The binder covered a broad, mixed surface on a 4'-phosphopantetheinyl transferase family protein from an unclassified Bradyrhizobium. Helices supplied aromatic, aliphatic and charged side chains, short strands added acidic groups, and several loops completed the site. The binder was a 125-residue nanobody, numbered here sequentially along its chain. All structures and outcomes were computed rather than measured, so even the plausible binding effects remain predictions.

Target sequence: MTSPEAAPLSPPIAGAIHVWLAPLADVPINGAAAVLAPDEREQASRFVSASLTRRFICKRATLRQILASYARTRAADIAFGASAQGKPFLLGRDGAASPLEFNASDAGEHMLVAIAMQRPIGVDIETIRQIEQADDIIQQHFSVIERATYRRLRPEQRLLAFFTGWTRKEAYIKAIGLGLHLPLNSFSVAIDPAEPARLIEIDGSPTKAAEWTLLPIKVPNGHVGAVVARGLISNCQVGIWPSQ

Starting nanobody: EVQLQASGGGFVQPGGSLRLSCAASGYLYGYYAVGWFRQAPGKEREFVSAITLGPNPSTYYADSVKGRFTISRDNSKNTVYLQMNSLRAEDTATYYCAPKKGPFFLDDEEEYEYWGQGTQVTVSS

This is the structural model for those sequences.
Amino acid sequence: MTSPEAAPLSPPIAGAIHVWLAPLADVPINGAAAVLAPDEREQASRFVSASLTRRFICKRATLRQILASYARTRAADIAFGASAQGKPFLLGRDGAASPLEFNASDAGEHMLVAIAMQRPIGVDIETIRQIEQADDIIQQHFSVIERATYRRLRPEQRLLAFFTGWTRKEAYIKAIGLGLHLPLNSFSVAIDPAEPARLIEIDGSPTKAAEWTLLPIKVPNGHVGAVVARGLISNCQVGIWPSQ
Amino acid sequence: EVQLQASGGGFVQPGGSLRLSCAASGYLYGYYAVGWFRQAPGKEREFVSAITLGPNPSTYYADSVKGRFTISRDNSKNTVYLQMNSLRAEDTATYYCAPKKGPFFLDDEEEYEYWGQGTQVTVSS
């Protein structure tokens, strides 16, 4: 018996965002491959290992299925454009940019997809793991404020703070869509996991930072997740994909 | 969506030099580094070198290639280069490049995506 397509989804209402947590481990590979576009199937054939091929197919199929539920179209018919800086965006049926904005991130066997209407959004998920270079990366890439916080934490708190900070910074970078043109040390996020998540300042300005909302996303143990969107987020609806 | 394509391999005698190129076919949005890996027949793929893509790039090398290989970037051509000098028989491998999200875990191949075809380097007398 084939599973029915997920029910159509309504877009987030004003001030809201939707975030989906999608497990990748049990995605049926043959069904997932069937929803890819022809060029994506060709791209999948060029990966050097079966593991990489499976990850690409599962991630892309899951993204297409989520977006198709909002766009009320078949997953294979979802079309993407790219901004001048390369950020992917959804194309509408008329070939113009859709007002439905999205961003996606994956780590381990999990994917986050964030959805918003007509507002920049970015999402990130990271697997927590030992990393010998954490202190050097903090010193080289994080802001003065973030480095000071990191040094004040107890040694046993630092690994989680590192990934908390990285994940939050990635979510912001992806939300603004400037990619490698944005220095990581030009803005600050709260990196102490025991303190409220927030964007502290952008180029020394708390006022610029207040134009964005940064929220933690609850994700499976061993991971951290974050979302950033322009403006106020009055409601963040988090769900497990596929919905029941 | 980006595809990186490695090129510039060939046959060279021990002690010789080659320069590999890794050209991006699109934007590198959301990526912070490009890495080179190699795989000799019957061996696991191993890290060779990486370069971060920001305005002040950092470079990283596997111990086996430090002092002999140099990674560099030409933003005008959207290309990363691997200059390989003082080549040895053990450098014989297929060389691959791929982009990476974030500057962390640069030697972990599972952190890299969208791998293209590799380029063969053969060092033999």

At the start, the binder's CDR3 lay against target Ile131, Ile137, Phe162 and Trp166. CDR1 reached from target Gln85 and Gly86 across to Glu170 and Leu180, CDR2 met Gln140 and Leu180, and the framework touched the region around Arg46 and Val48. Each mutant was made from the best design so far, called the baseline, and compared with it.

## Mutant 1: Pro103

Pro103Ser was predicted to bind worse. This CDR3 proline had rested against target Trp166, and with serine the complex could not be modelled reliably. Proline offers a nonpolar ring and restrains the backbone, so a small, polar, more flexible residue may have cost both contact and loop shape. Proline stayed.

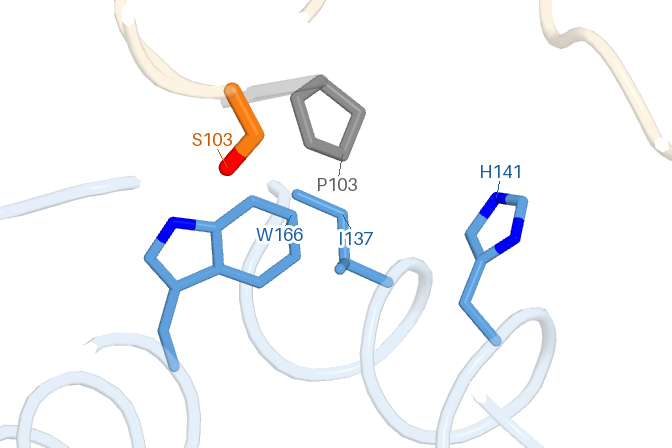
Pro103Ser beside target Ile137, His141 and Trp166, with the old side chain in gray, the new one in orange and target residues in blue. Dashes in these pictures mark polar contacts in a single prediction; only those that persist from model to model count as bonds in the text.

## Mutant 2: Tyr32 and Phe104

Tyr32Met + Phe104Leu underperformed in silico and was dropped. In CDR1, Tyr32 had lain against target Trp166, Glu170 and Leu180, with a hydrogen bond to Glu170. In CDR3, Phe104 had nestled among target Ile131, Ile137, Phe162 and Trp166. The mutant's placement was uncertain, leaving no new contacts to interpret. Both mutations removed an aromatic ring, and methionine lacks the hydroxyl, but this pair alone could not apportion the loss.

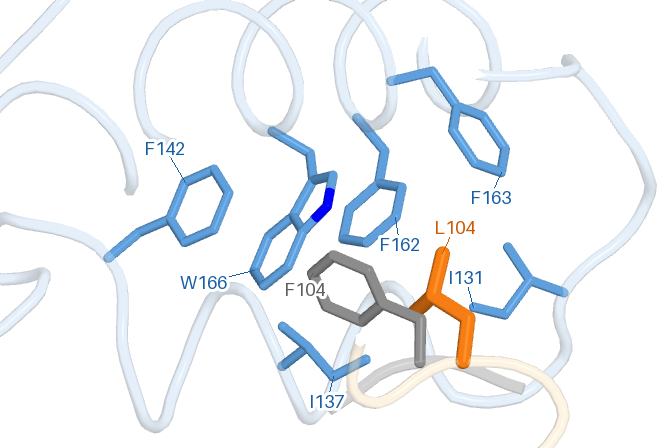
The Phe104Leu mutation with target Ile131, Ile137, Phe162 and Trp166.

## Mutant 3: Tyr29

Tyr29His was predicted to bind more weakly. The CDR1 tyrosine had spanned target Gly86, Lys87, Pro88, Lys174 and Gly177 and hydrogen-bonded to the Lys174 backbone. No dependable binding geometry emerged with histidine, whose shorter, more polar side chain probably could not bridge the same stretches of chain. Tyrosine was retained.

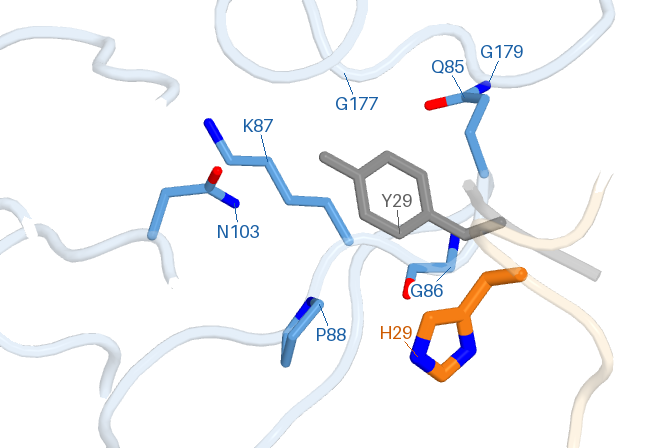
Tyr29His near target Gly86, Lys87, Pro88 and Gly177.

## Mutant 4: Phe104

Phe104Leu on its own was predicted to be damaging. The phenylalanine's fit among target Ile131, Ile137, Phe162 and Trp166 gave way to an unresolved arrangement. Leucine is also hydrophobic, so the pocket seemed to need the size or flat face of a ring. This mutation, also discarded, could have accounted for the loss in mutant 2, leaving the effect of Tyr32Met unknown.

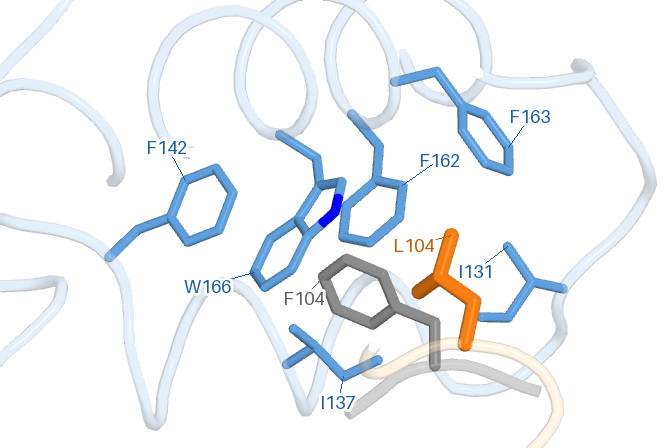
Phe104Leu among target Ile131, Ile137, Phe162, Phe163 and Trp166.

## Mutant 5: Ser58

Ser58Arg outperformed the baseline in silico and replaced it. The CDR2 serine had hydrogen-bonded to target Gln140, whereas arginine only grazed that residue. Elsewhere, binder Tyr32 gained contact with target His141. These changes did not clearly explain the gain, although a long, positive side chain might suit a helix that also carries target Asp136.

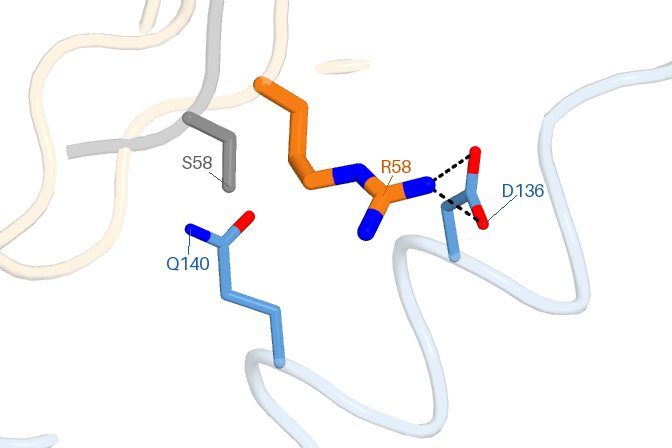
Ser58Arg with target Asp136 and Gln140.

## Mutant 6: Gly102

Gly102Arg was predicted to bind more tightly and was carried forward. The CDR3 glycine had scarcely reached target Trp166. Arginine extended along target Glu126, formed a salt bridge with it, and hydrogen-bonded to the backbone of Asp106 and Ile125. Its positive, hydrogen-donating tip suited this acidic recess, and apparently outweighed the loss of binder Gln3's hydrogen bond to target Arg46 and of Tyr32's contact with target His141.

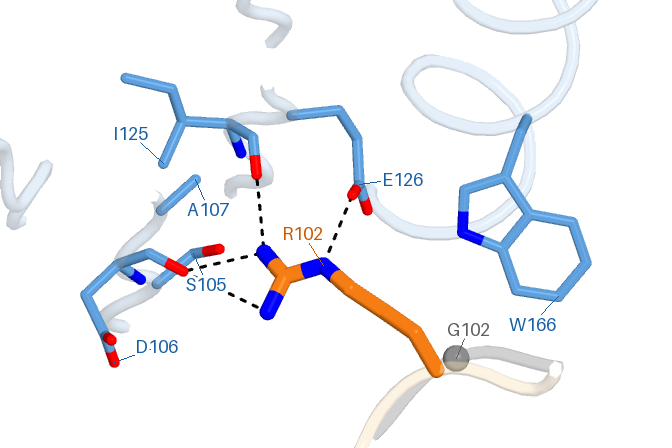
Gly102Arg beside target Asp106, Ile125, Glu126 and Trp166.

## Mutant 7: Arg102 and Asp108

Arg102Tyr + Asp108Glu, both in CDR3, was predicted to be tolerated, with no clear change. Tyrosine gave up arginine's salt bridge and backbone hydrogen bonds but still lay against target Glu126 and hydrogen-bonded to it. Glu108 kept the aspartate's salt bridge to target Arg129, and binder Phe105 gained contact with target Gln130. A neutral hydrogen-bond donor might therefore serve at position 102, though the mutations could have offset each other. The baseline was unchanged.

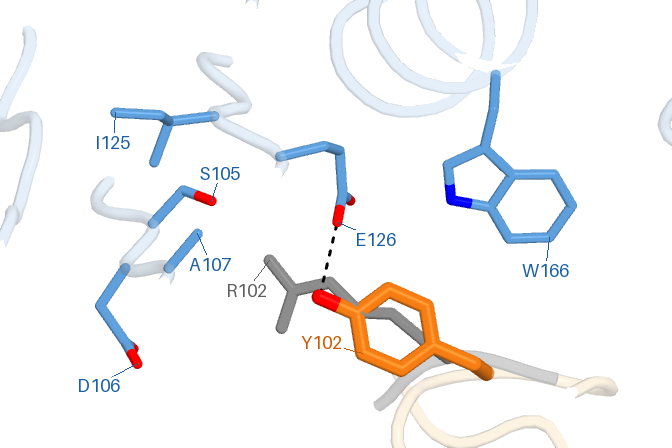
Arg102Tyr with target Asp106, Ile125 and Glu126.

## Mutant 8: Leu53

Leu53Phe was predicted to bind about as well as the baseline. Both side chains at this CDR2 position leaned on target Leu180. Binder Pro55 and the Asn56 backbone picked up interactions with target Gln140, while Arg58 lost its contact there and Tyr114 parted from target Phe47. The larger ring seemed to redistribute contacts without net benefit, and leucine stayed.

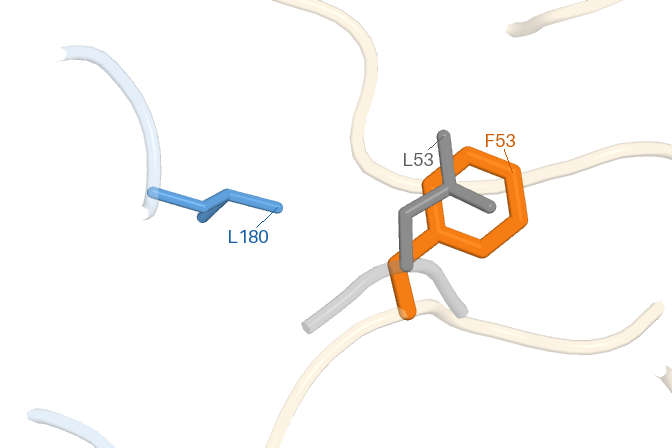
Leu53Phe next to target Leu180.

## Mutant 9: Phe104

Phe104Val was predicted to bind far worse. The baseline ring contacted target Ile131, Ile137, Phe162, Phe163 and Trp166, and with valine the model found no convincing complex. Valine is smaller still than leucine and presumably left much of the pocket empty. The mutation was discarded.

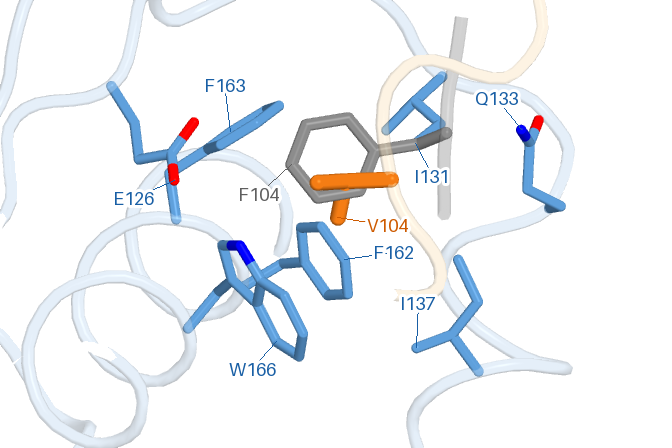
Phe104Val among target Ile131, Ile137, Phe162, Phe163 and Trp166.

## Mutant 10: Tyr27

Tyr27Glu was predicted to be advantageous and entered the baseline. The CDR1 tyrosine had rested on target Gln85 and hydrogen-bonded to His181, while glutamate only brushed them. Framework Arg45 of the binder gained contact with target Val48. The local contacts did not explain the improvement, but the ring was evidently dispensable at this polar spot.

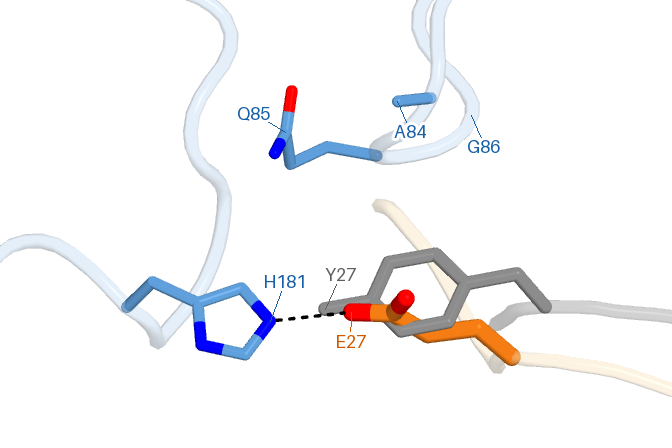
Tyr27Glu near target Gln85, Gly86 and His181.

## Mutant 11: Leu53

Leu53Ile underperformed in silico and was set aside. In this baseline leucine only skimmed target Leu180, and isoleucine made fuller contact. Binder Tyr32 also gained target Leu184, while Trp115 lost target Phe47. The contacts gave no clear cause. Since phenylalanine had been tolerated, isoleucine's branching next to the backbone may have suited CDR2 poorly.

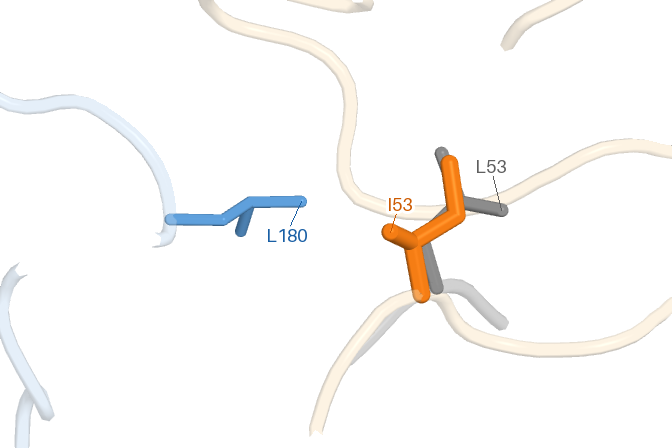
Leu53Ile beside target Leu180.

## Mutant 12: Glu113

Glu113Ser was predicted to be severely damaging. Although close to the like-charged target Asp106, this CDR3 glutamate formed a salt bridge with target Lys59 in the baseline. Serine had only a glancing contact with target Phe47. Binder Glu111 gained a salt bridge to target Arg129, and Trp115 lost Phe47. The pairing with Lys59 probably mattered more than any repulsion from Asp106, and glutamate was kept.

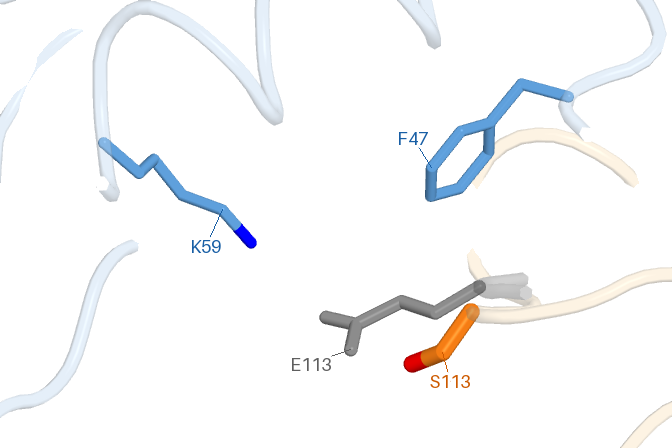
Glu113Ser with target Phe47 and Lys59.

## Mutant 13: Tyr29

Tyr29Phe was predicted to bind more weakly. Tyrosine had contacted target Gln85, Gly86, Lys87, Gly177 and Gly179, but phenylalanine kept only Gln85. Binder Tyr32 gained contact with target Leu184. The hydroxyl may have helped seat the ring against this glycine-rich surface, although it made no steady hydrogen bond in this baseline. As with histidine, the substitute lacked tyrosine's full reach, and it was not adopted.

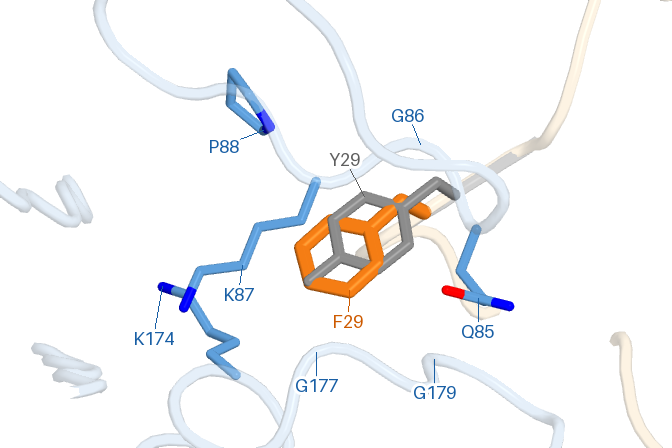
Tyr29Phe near target Gln85, Gly86, Lys87, Gly177 and Gly179.

## Mutant 14: Tyr29 and Arg102

Tyr29Phe + Arg102Phe underperformed by a wide margin in silico, so the baseline stood. Tyr29 had occupied the glycine-rich surface, and Arg102 had bonded to target Glu126 and the Asp106 and Ile125 backbone. Neither replacement could be placed with certainty. The loss exceeded that of Tyr29Phe alone, suggesting an added cost from Phe102, at least in this combination. Unlike arginine or tyrosine, it could donate no side-chain hydrogen bond to Glu126.

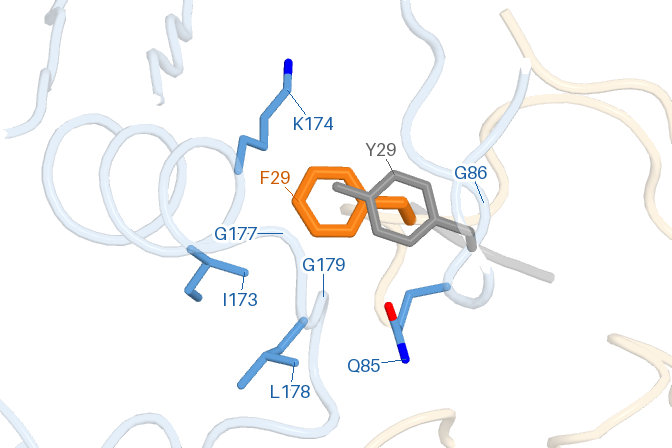
The Tyr29Phe mutation with target Gln85, Gly86, Gly177 and Gly179.

## Mutant 15: Lys101 and Glu110

Lys101Arg + Glu110Asn, both in CDR3, was predicted to bind better and became the baseline. Neither lysine nor arginine at position 101 contacted the target consistently. Glu110 had hydrogen-bonded to target Ser51, whereas asparagine lightly touched Leu52. These contacts did not account for the gain. Loop shape or the removal of a negative charge may have contributed, but neither mutation was tested alone.

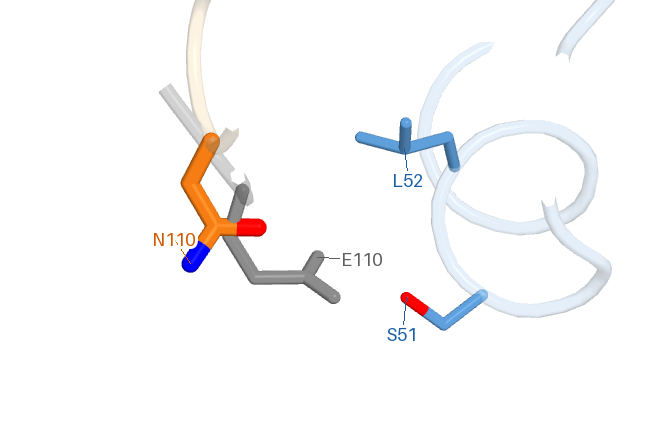
Glu110Asn beside target Ser51 and Leu52.

## The resulting design

The best design overall was mutant 15, carrying Tyr27Glu + Ser58Arg + Lys101Arg + Gly102Arg + Glu110Asn. It was predicted to bind far better than the starting nanobody, with a confidently modelled interface. In that model, binder Arg58 formed a salt bridge with target Asp136 and Glu27 hydrogen-bonded to target His181, offering possible reasons for their earlier gains.

Final nanobody: EVQLQASGGGFVQPGGSLRLSCAASGELYGYYAVGWFRQAPGKEREFVSAITLGPNPRTYYADSVKGRFTISRDNSKNTVYLQMNSLRAEDTATYYCAPKRRPFFLDDENEYEYWGQGTQVTVSS

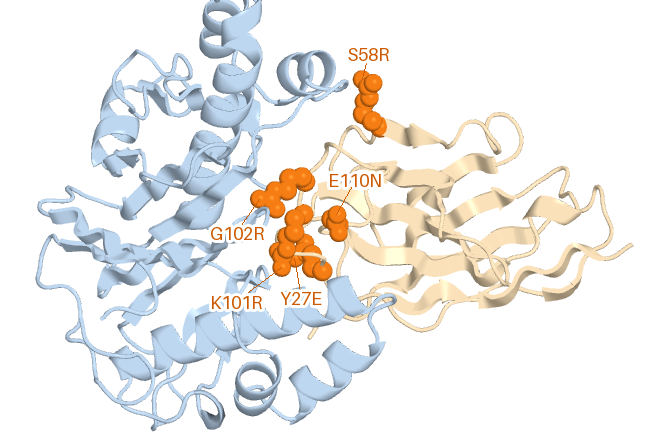
The whole final complex, with the target in pale blue, the binder in pale orange and side chains that differ from the start as orange spheres.

## What the target wants

The predictions favored a hydrophobic core with complementary charges around it. Binder Phe104 filled the pocket formed by target Ile131, Ile137, Phe162, Phe163 and Trp166, supported by Pro103, and Tyr29 suited the surface around target Gly86 and Gly177. Binder Tyr32, Phe105 and Trp115 also contributed contacts, though none was varied alone.

Around that core, the models favored arginine at binder position 102 for target Glu126, with tyrosine a possible alternative, along with arginine at 58 near target Asp136 and glutamate at 113 for target Lys59. An acidic residue at 108 paired with target Arg129. Position 27 did better with glutamate than tyrosine, position 53 accepted leucine or phenylalanine, and Arg101 and Asn110 were supported only as a pair.

The predictions argued against smaller aliphatic residues at 104, serine at 103 or 113, histidine or phenylalanine at 29, isoleucine at 53 and, less certainly, phenylalanine at 102.